# Reshaping a nanobody against an HPt domain protein

The target is an HPt domain-containing protein from Eubacteriales, possibly one domain of a longer chain. Its site is a largely helical surface of hydrophobic, polar and charged residues.

Target sequence: MDREQMEKLAAAGINAVDAMERFMGSDALYKKYMEMFVQDRTYFDLCRAVSTGDWRQAQDASHTLKGICGNLSMTVLYKLFSSQVTLLREGRSDEAAALMPQIDDAYAKAVQAAVQMRTW

Starting nanobody (VHH): EVQLLESGGGLVQPGGSLRLSCAASGFTFDFDIMSWVRQAPGKGPEWVSAIFQYWDSTDYADSVKGRFTISRDNSKNTLYLQMNSLRAEDTAVYYCAKLFAGDDGPTIYRGQGTLVTVSS

In silico complex, binder last:
């Protein structure tokens, strides 16, 4: 992975240096998991759960996304989902829902970067 | 405290088999990527295999595909590497590694390793 590619990931809230360390320099493995991230539906489940007030499902989806994003070095999303999980566990569902605009923006950027990686 | 302990290495003839174990403590397997990495004498580390249970994903380096199988037993908190059709080039210290998502950012843990020697 070259410097320009790492800068594009950083602009999308993804720590490429950390990812390279985690995956032992295997760009192919990281690209595979980034493709699985693009295809994963848990974010859609979170959005639906929040919109319908299903806070148990929202907590489960948010916790899953926290784990996925942490393993993929998506540090911006990881921090947002970490906060959301804490709020949901404390029953502060209105505050957890208020994070969704920031989550939606960060998620769109991460997905766009992951799709661009297909040409790398 | 996360601890990883590899075992099962030894001396084996070409064509033989070994099963490596990695006993884990201080965490649960649910959302972490677990991997095997090896380091041959005088060479840098080489990733061998990875498992991400959330996506039911197993992956292998081309050099071991079809011969090695990664698996895990969550009830024993243990990762395995079944190595069949061993070759002299498989001689290395084998490490299990955990890619961990924590509140202070992602962390990588490795054990002390277990030596596999494939020799006539």

All structures and effects on binding here are computed from a model's assessment of the interface, not measured. Replacements are always in the binder, and numbering runs sequentially along each chain rather than by an antibody scheme.

## 1. W55L/L99Y

In CDR2, Trp55 lies against the target's Tyr33, Met36, Phe37 and Ile68 and hydrogen-bonds to Asp40. In CDR3, Leu99 touches target Arg22 and Phe23. What does W55L/L99Y do?

The pair is predicted to bind worse than the start. The model cannot place this variant reliably, and neither replacement can be blamed alone.

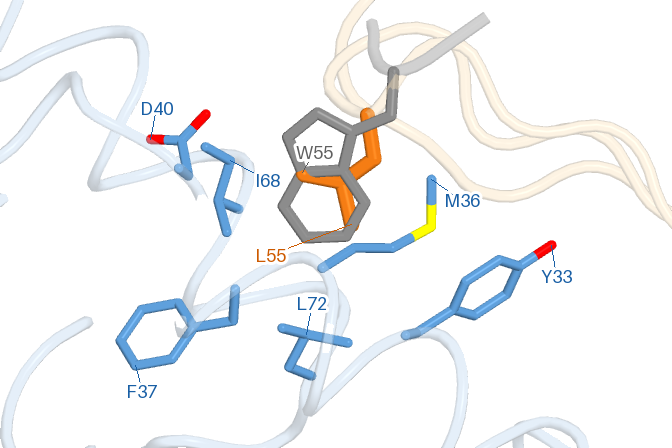
W55L, with the old side chain gray, the new one orange and target residues including Tyr33, Phe37 and Asp40 blue. Each close-up shows one of several predicted models, with close polar atoms joined by dashes; some don't hold up in repeat predictions, and the text doesn't count them.

## 2. I33S

The binder's Ile33, in CDR1, touches target Phe23, Tyr33 and Asn71. Can serine stand in?

Predicted binding is about unchanged, and the start remains the running best. Serine keeps a backbone hydrogen bond to target Asn71 and adds another bond to it, perhaps offsetting the lost packing.

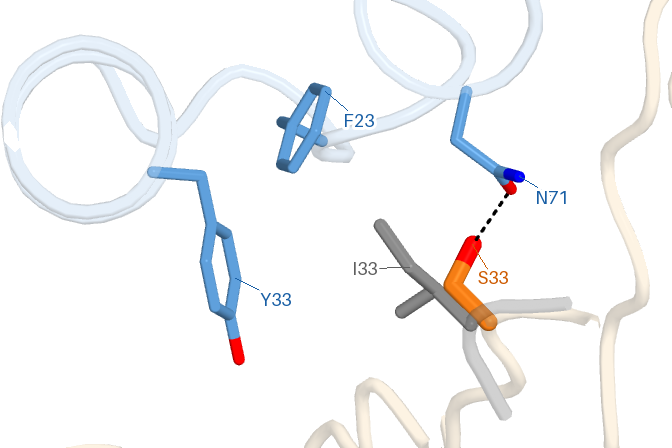
I33S beside target Phe23, Tyr33 and Asn71.

## 3. W55M

What if flexible methionine takes Trp55's place against target Tyr33, Met36 and Phe37?

This is expected to hurt, and no dependable pose emerges. Methionine is hydrophobic, but probably cannot substitute for the broad ring and its hydrogen bond.

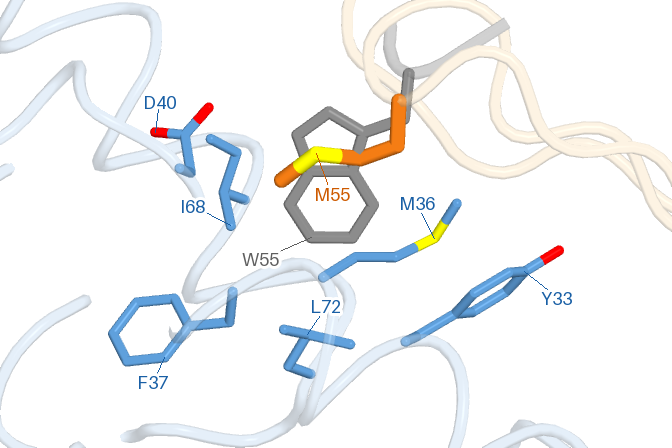
W55M among target Tyr33, Met36, Phe37 and Asp40.

## 4. W55R

Trp55 hydrogen-bonds to the target's acidic Asp40. How does positively charged arginine fare there?

It brings a large predicted loss, with no reliable placement. Burying a charge among hydrophobic residues likely costs more than pairing with Asp40 could repay.

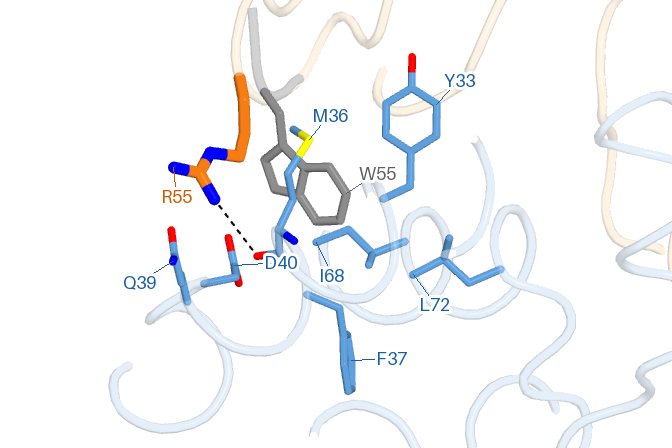
W55R among target Phe37, Gln39, Asp40 and Ile68.

## 5. W55P/I108L

Trp55 occupies the hydrophobic pocket around target Phe37, while Ile108 in CDR3 touches target Glu21 and Arg22. What follows from W55P/I108L?

The variant is less likely to bind, by the model, so the start stays. Its pose is uncertain. Losing tryptophan is a plausible cause, though I108L may contribute.

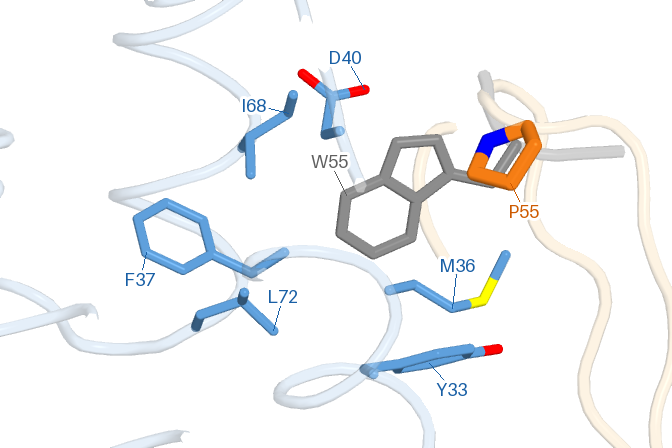
W55P laid onto the earlier design's pose, with target Tyr33, Phe37 and Asp40.

## 6. F31T

Phe31 in CDR1 rests on target His63, Thr64 and Gly67. What happens with the smaller threonine?

The result is a predicted gain, making F31T the running best. Thr31 keeps the Gly67 contact and a backbone hydrogen bond to target Asn71, while binder Ile108 loses touch with target Glu21. A compact side chain may sit more comfortably against this helix.

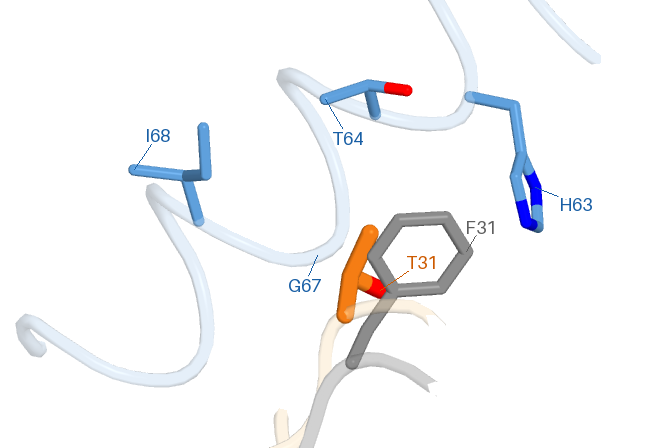
F31T beside target His63, Thr64, Gly67 and Ile68.

## 7. T31S/I108L

Thr31 now touches target Gly67, and Ile108 touches target Arg22. Does the conservative pair T31S/I108L matter?

It is predicted to bind far worse. Ser31 only grazes target Asn71, Leu108 shifts to target Met24, and binder Tyr54 loses its hydrogen bond to target Thr42. Either change of shape could be unsettling the fit.

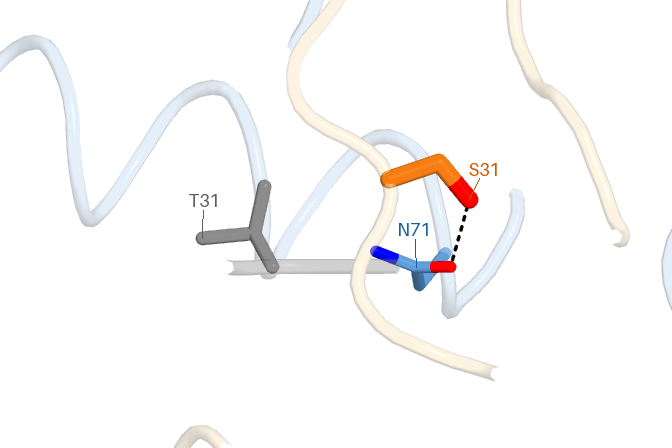
T31S near target Asn71, with the old binder laid onto the new pose.

## 8. F52M/D104Y

Phe52 in CDR2 leans on target Tyr33, whereas Asp104 in CDR3 has no lasting partner on the target. What comes of F52M/D104Y?

The pair is expected to help and joins F31T in the running best. Met52 still touches target Tyr33, and Tyr104 makes no consistent contact. The contacts do not explain the gain or show which replacement supplies it.

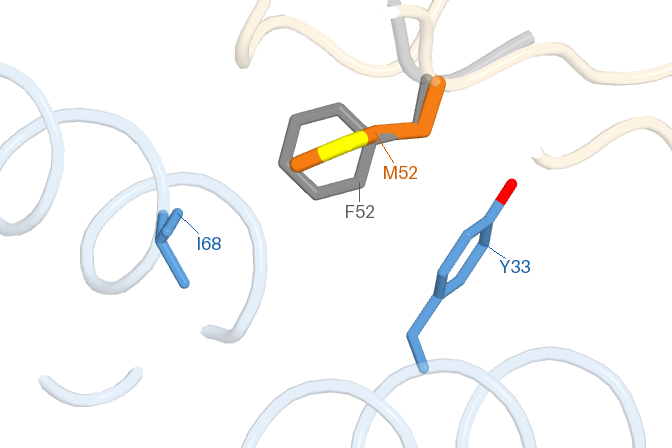
F52M beside target Tyr33 and Ile68.

## 9. W55K/D59V

Trp55 bonds to target Asp40, and Asp59, also in CDR2, touches target Leu29 and forms a salt bridge with Lys32. How does W55K/D59V compare?

A large predicted loss follows, without a trustworthy pose. Putting a charge in the pocket and removing the salt bridge's acid could each be costly.

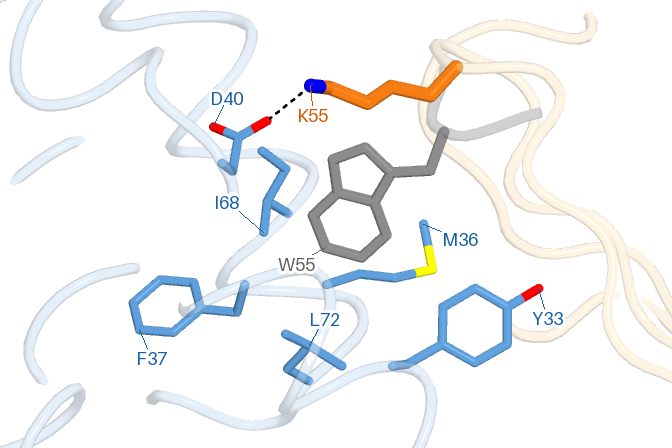
W55K among target Tyr33, Phe37, Asp40 and Leu72.

## 10. L99A

In the running best, Leu99 touches target Arg22 and makes a backbone hydrogen bond with it. What if it is trimmed to alanine?

Binding is predicted to worsen. Ala99 still touches Arg22, but the backbone bond passes to binder Phe100, which loses its packing against target Arg22 and Gly70. Alanine may be too small to support the loop.

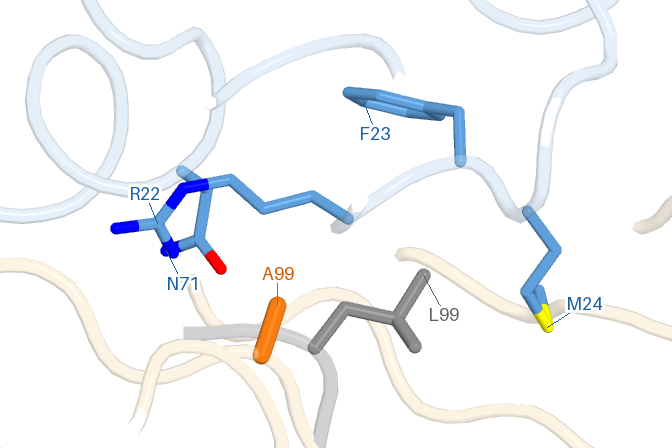
L99A beside target Arg22, Phe23, Met24 and Asn71.

## 11. T31E

Thr31 sits against target Thr64, Gly67 and Ile68 in the running best. How is glutamate received?

It is expected to hurt greatly. Glu31 hydrogen-bonds to target His63 but gives up threonine's packing, and binder Thr58 loses a backbone bond to target Lys32. A long, charged side chain seems ill suited to this close approach.

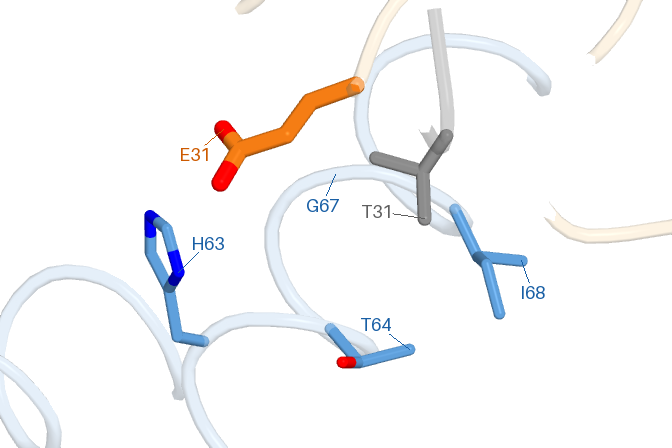
T31E beside target His63, Thr64, Gly67 and Ile68.

## 12. L99Q

Can polar glutamine take over from Leu99 against target Arg22?

By the model, this variant is far less likely to bind. Gln99 bonds to the Arg22 backbone and reaches target Phe23, but binder Ile33 loses its backbone bond to target Asn71. The new contacts may not repay the cost of burying an amide.

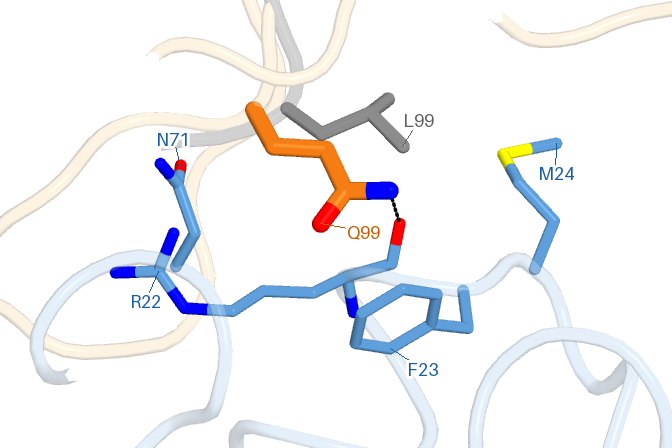
L99Q beside target Arg22, Phe23 and Asn71.

## 13. T31M/T107R

Thr31 meets target Thr64, Gly67 and Ile68, while Thr107 in CDR3 just brushes target Asp18 and Arg22. What do the longer side chains of T31M/T107R bring?

They bring a large predicted loss. Met31 lacks the Ile68 contact, Arg107 finds no stable partner, and binder Ile33, Thr58 and Leu99 lose backbone bonds to the target. Crowding at position 31 is plausible, but the two effects cannot be separated.

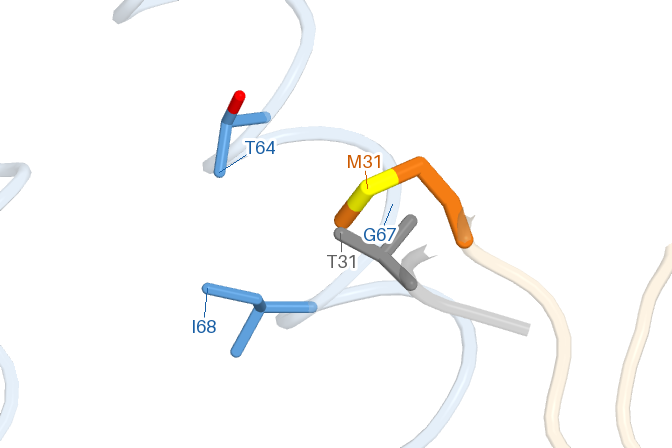
T31M beside target Thr64, Gly67 and Ile68.

## 14. I33W

The binder's Ile33 lies among target Phe23, Tyr33 and Asn71. How does tryptophan suit these partly aromatic surroundings?

The design is predicted to bind much worse. Trp33 touches both aromatic residues and target Leu29, but loses the backbone bond to Asn71. Since serine kept that bond and was tolerated, excess bulk probably displaces the backbone.

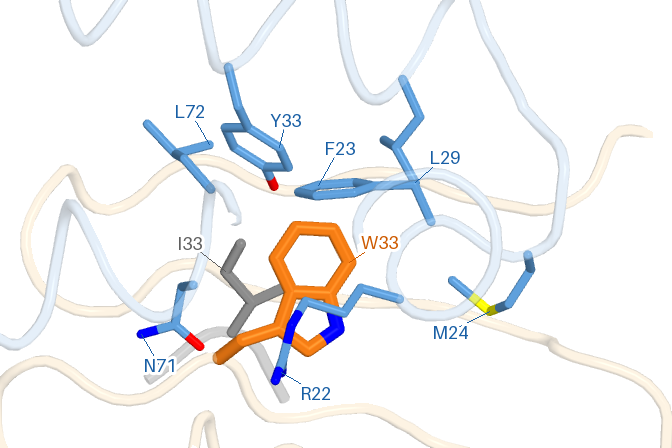
I33W among target Phe23, Leu29, Tyr33 and Asn71.

## 15. F29N/L99F

Phe29 in CDR1 has no persistent target contact, and Leu99 rests on target Arg22. What is the effect of F29N/L99F?

This variant is more likely to bind, by the model, and becomes the running best. Phe99 lies against target Arg22 and Phe23, Asn29 skims target His63, and binder Pro45 and Trp55 gain contacts with target Met24 and Leu72, respectively. Aromatic packing may help, though neither replacement was tried alone.

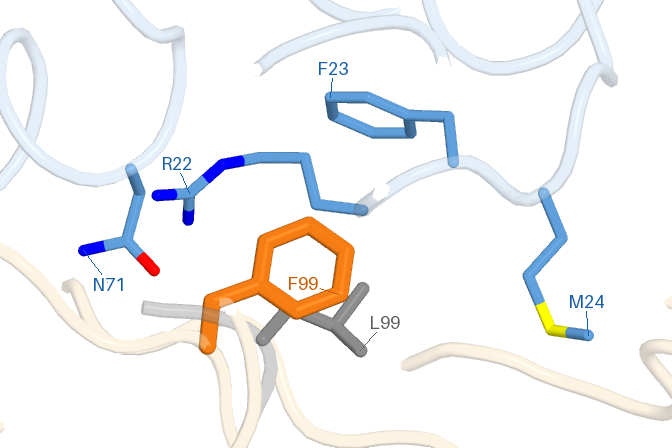
L99F beside target Arg22, Phe23 and Met24.

## 16. N29F/I108Y

Asn29 lightly touches target His63, and Ile108 leans on target Arg22. What if N29F/I108Y makes both aromatic?

The predicted loss is large. Neither ring holds a target contact, and binder Thr31 loses its packing against target Gly67 and Ile68. Either replacement might shift the binder's seating.

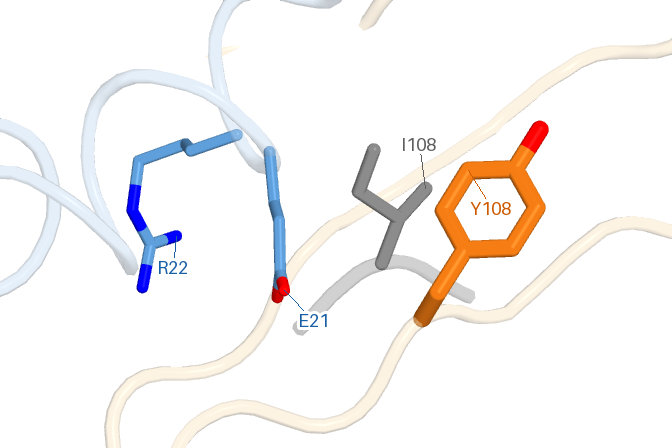
I108Y near target Glu21 and Arg22.

## 17. I108P

What happens when Ile108, against target Arg22, alone becomes proline?

The replacement is expected to hurt and is not kept. Pro108 scarcely reaches target Glu21 and Arg22, and binder Thr107 loses its hydrogen bond and packing with Glu21. Proline's short, rigid ring may distort this end of CDR3.

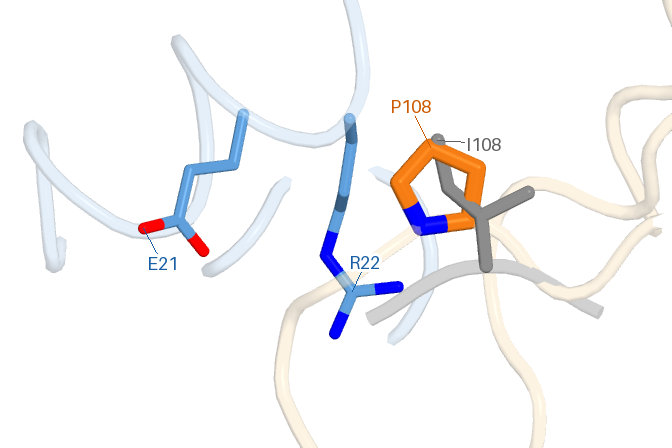
I108P near target Glu21 and Arg22.

## What does this target want from a binder?

The best design overall comes from trial 15. It carries F29N/F31T/F52M/L99F/D104Y and is predicted to bind far better than the start, with a confidently modelled interface.

Final sequence: EVQLLESGGGLVQPGGSLRLSCAASGFTNDTDIMSWVRQAPGKGPEWVSAIMQYWDSTDYADSVKGRFTISRDNSKNTLYLQMNSLRAEDTAVYYCAKFFAGDYGPTIYRGQGTLVTVSS

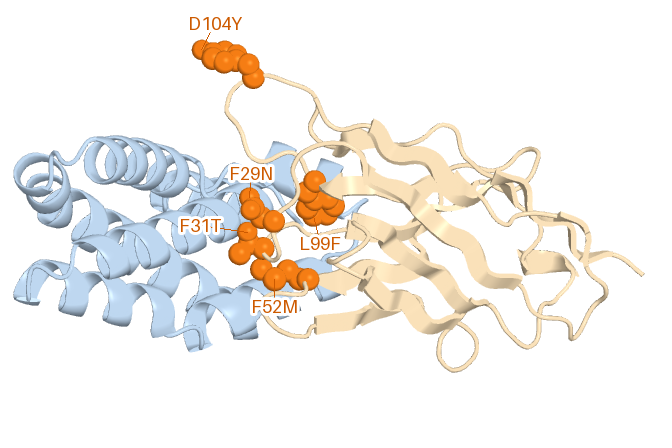
The final complex, with the target pale blue, the binder pale orange and side chains that differ from the start as orange spheres.

The predictions favor tryptophan at binder position 55, filling the target's pocket of Tyr33, Met36, Phe37, Ile68 and Leu72 while bonding to Asp40. Every variant lacking it lost a reliable pose. In CDR1, they favor compact threonine at 31 and a modest side chain at 33, isoleucine or serine, with both backbones bonded to target Asn71.

Around target Arg22 and Phe23, they favor a sizeable hydrophobic residue at binder position 99 and isoleucine at 108. Phe99 gained only together with Asn29, as Met52 did with Tyr104. Further modelled support comes from the binder's framework residues Val37, Pro45 and Trp47 around target Met24, Tyr54 bonding to target Thr42, and Asp59 pairing with target Lys32.

The predictions argue against replacing Trp55, and against a long, charged side chain at 31, great bulk at 33, a tiny or polar residue at 99, or proline at 108.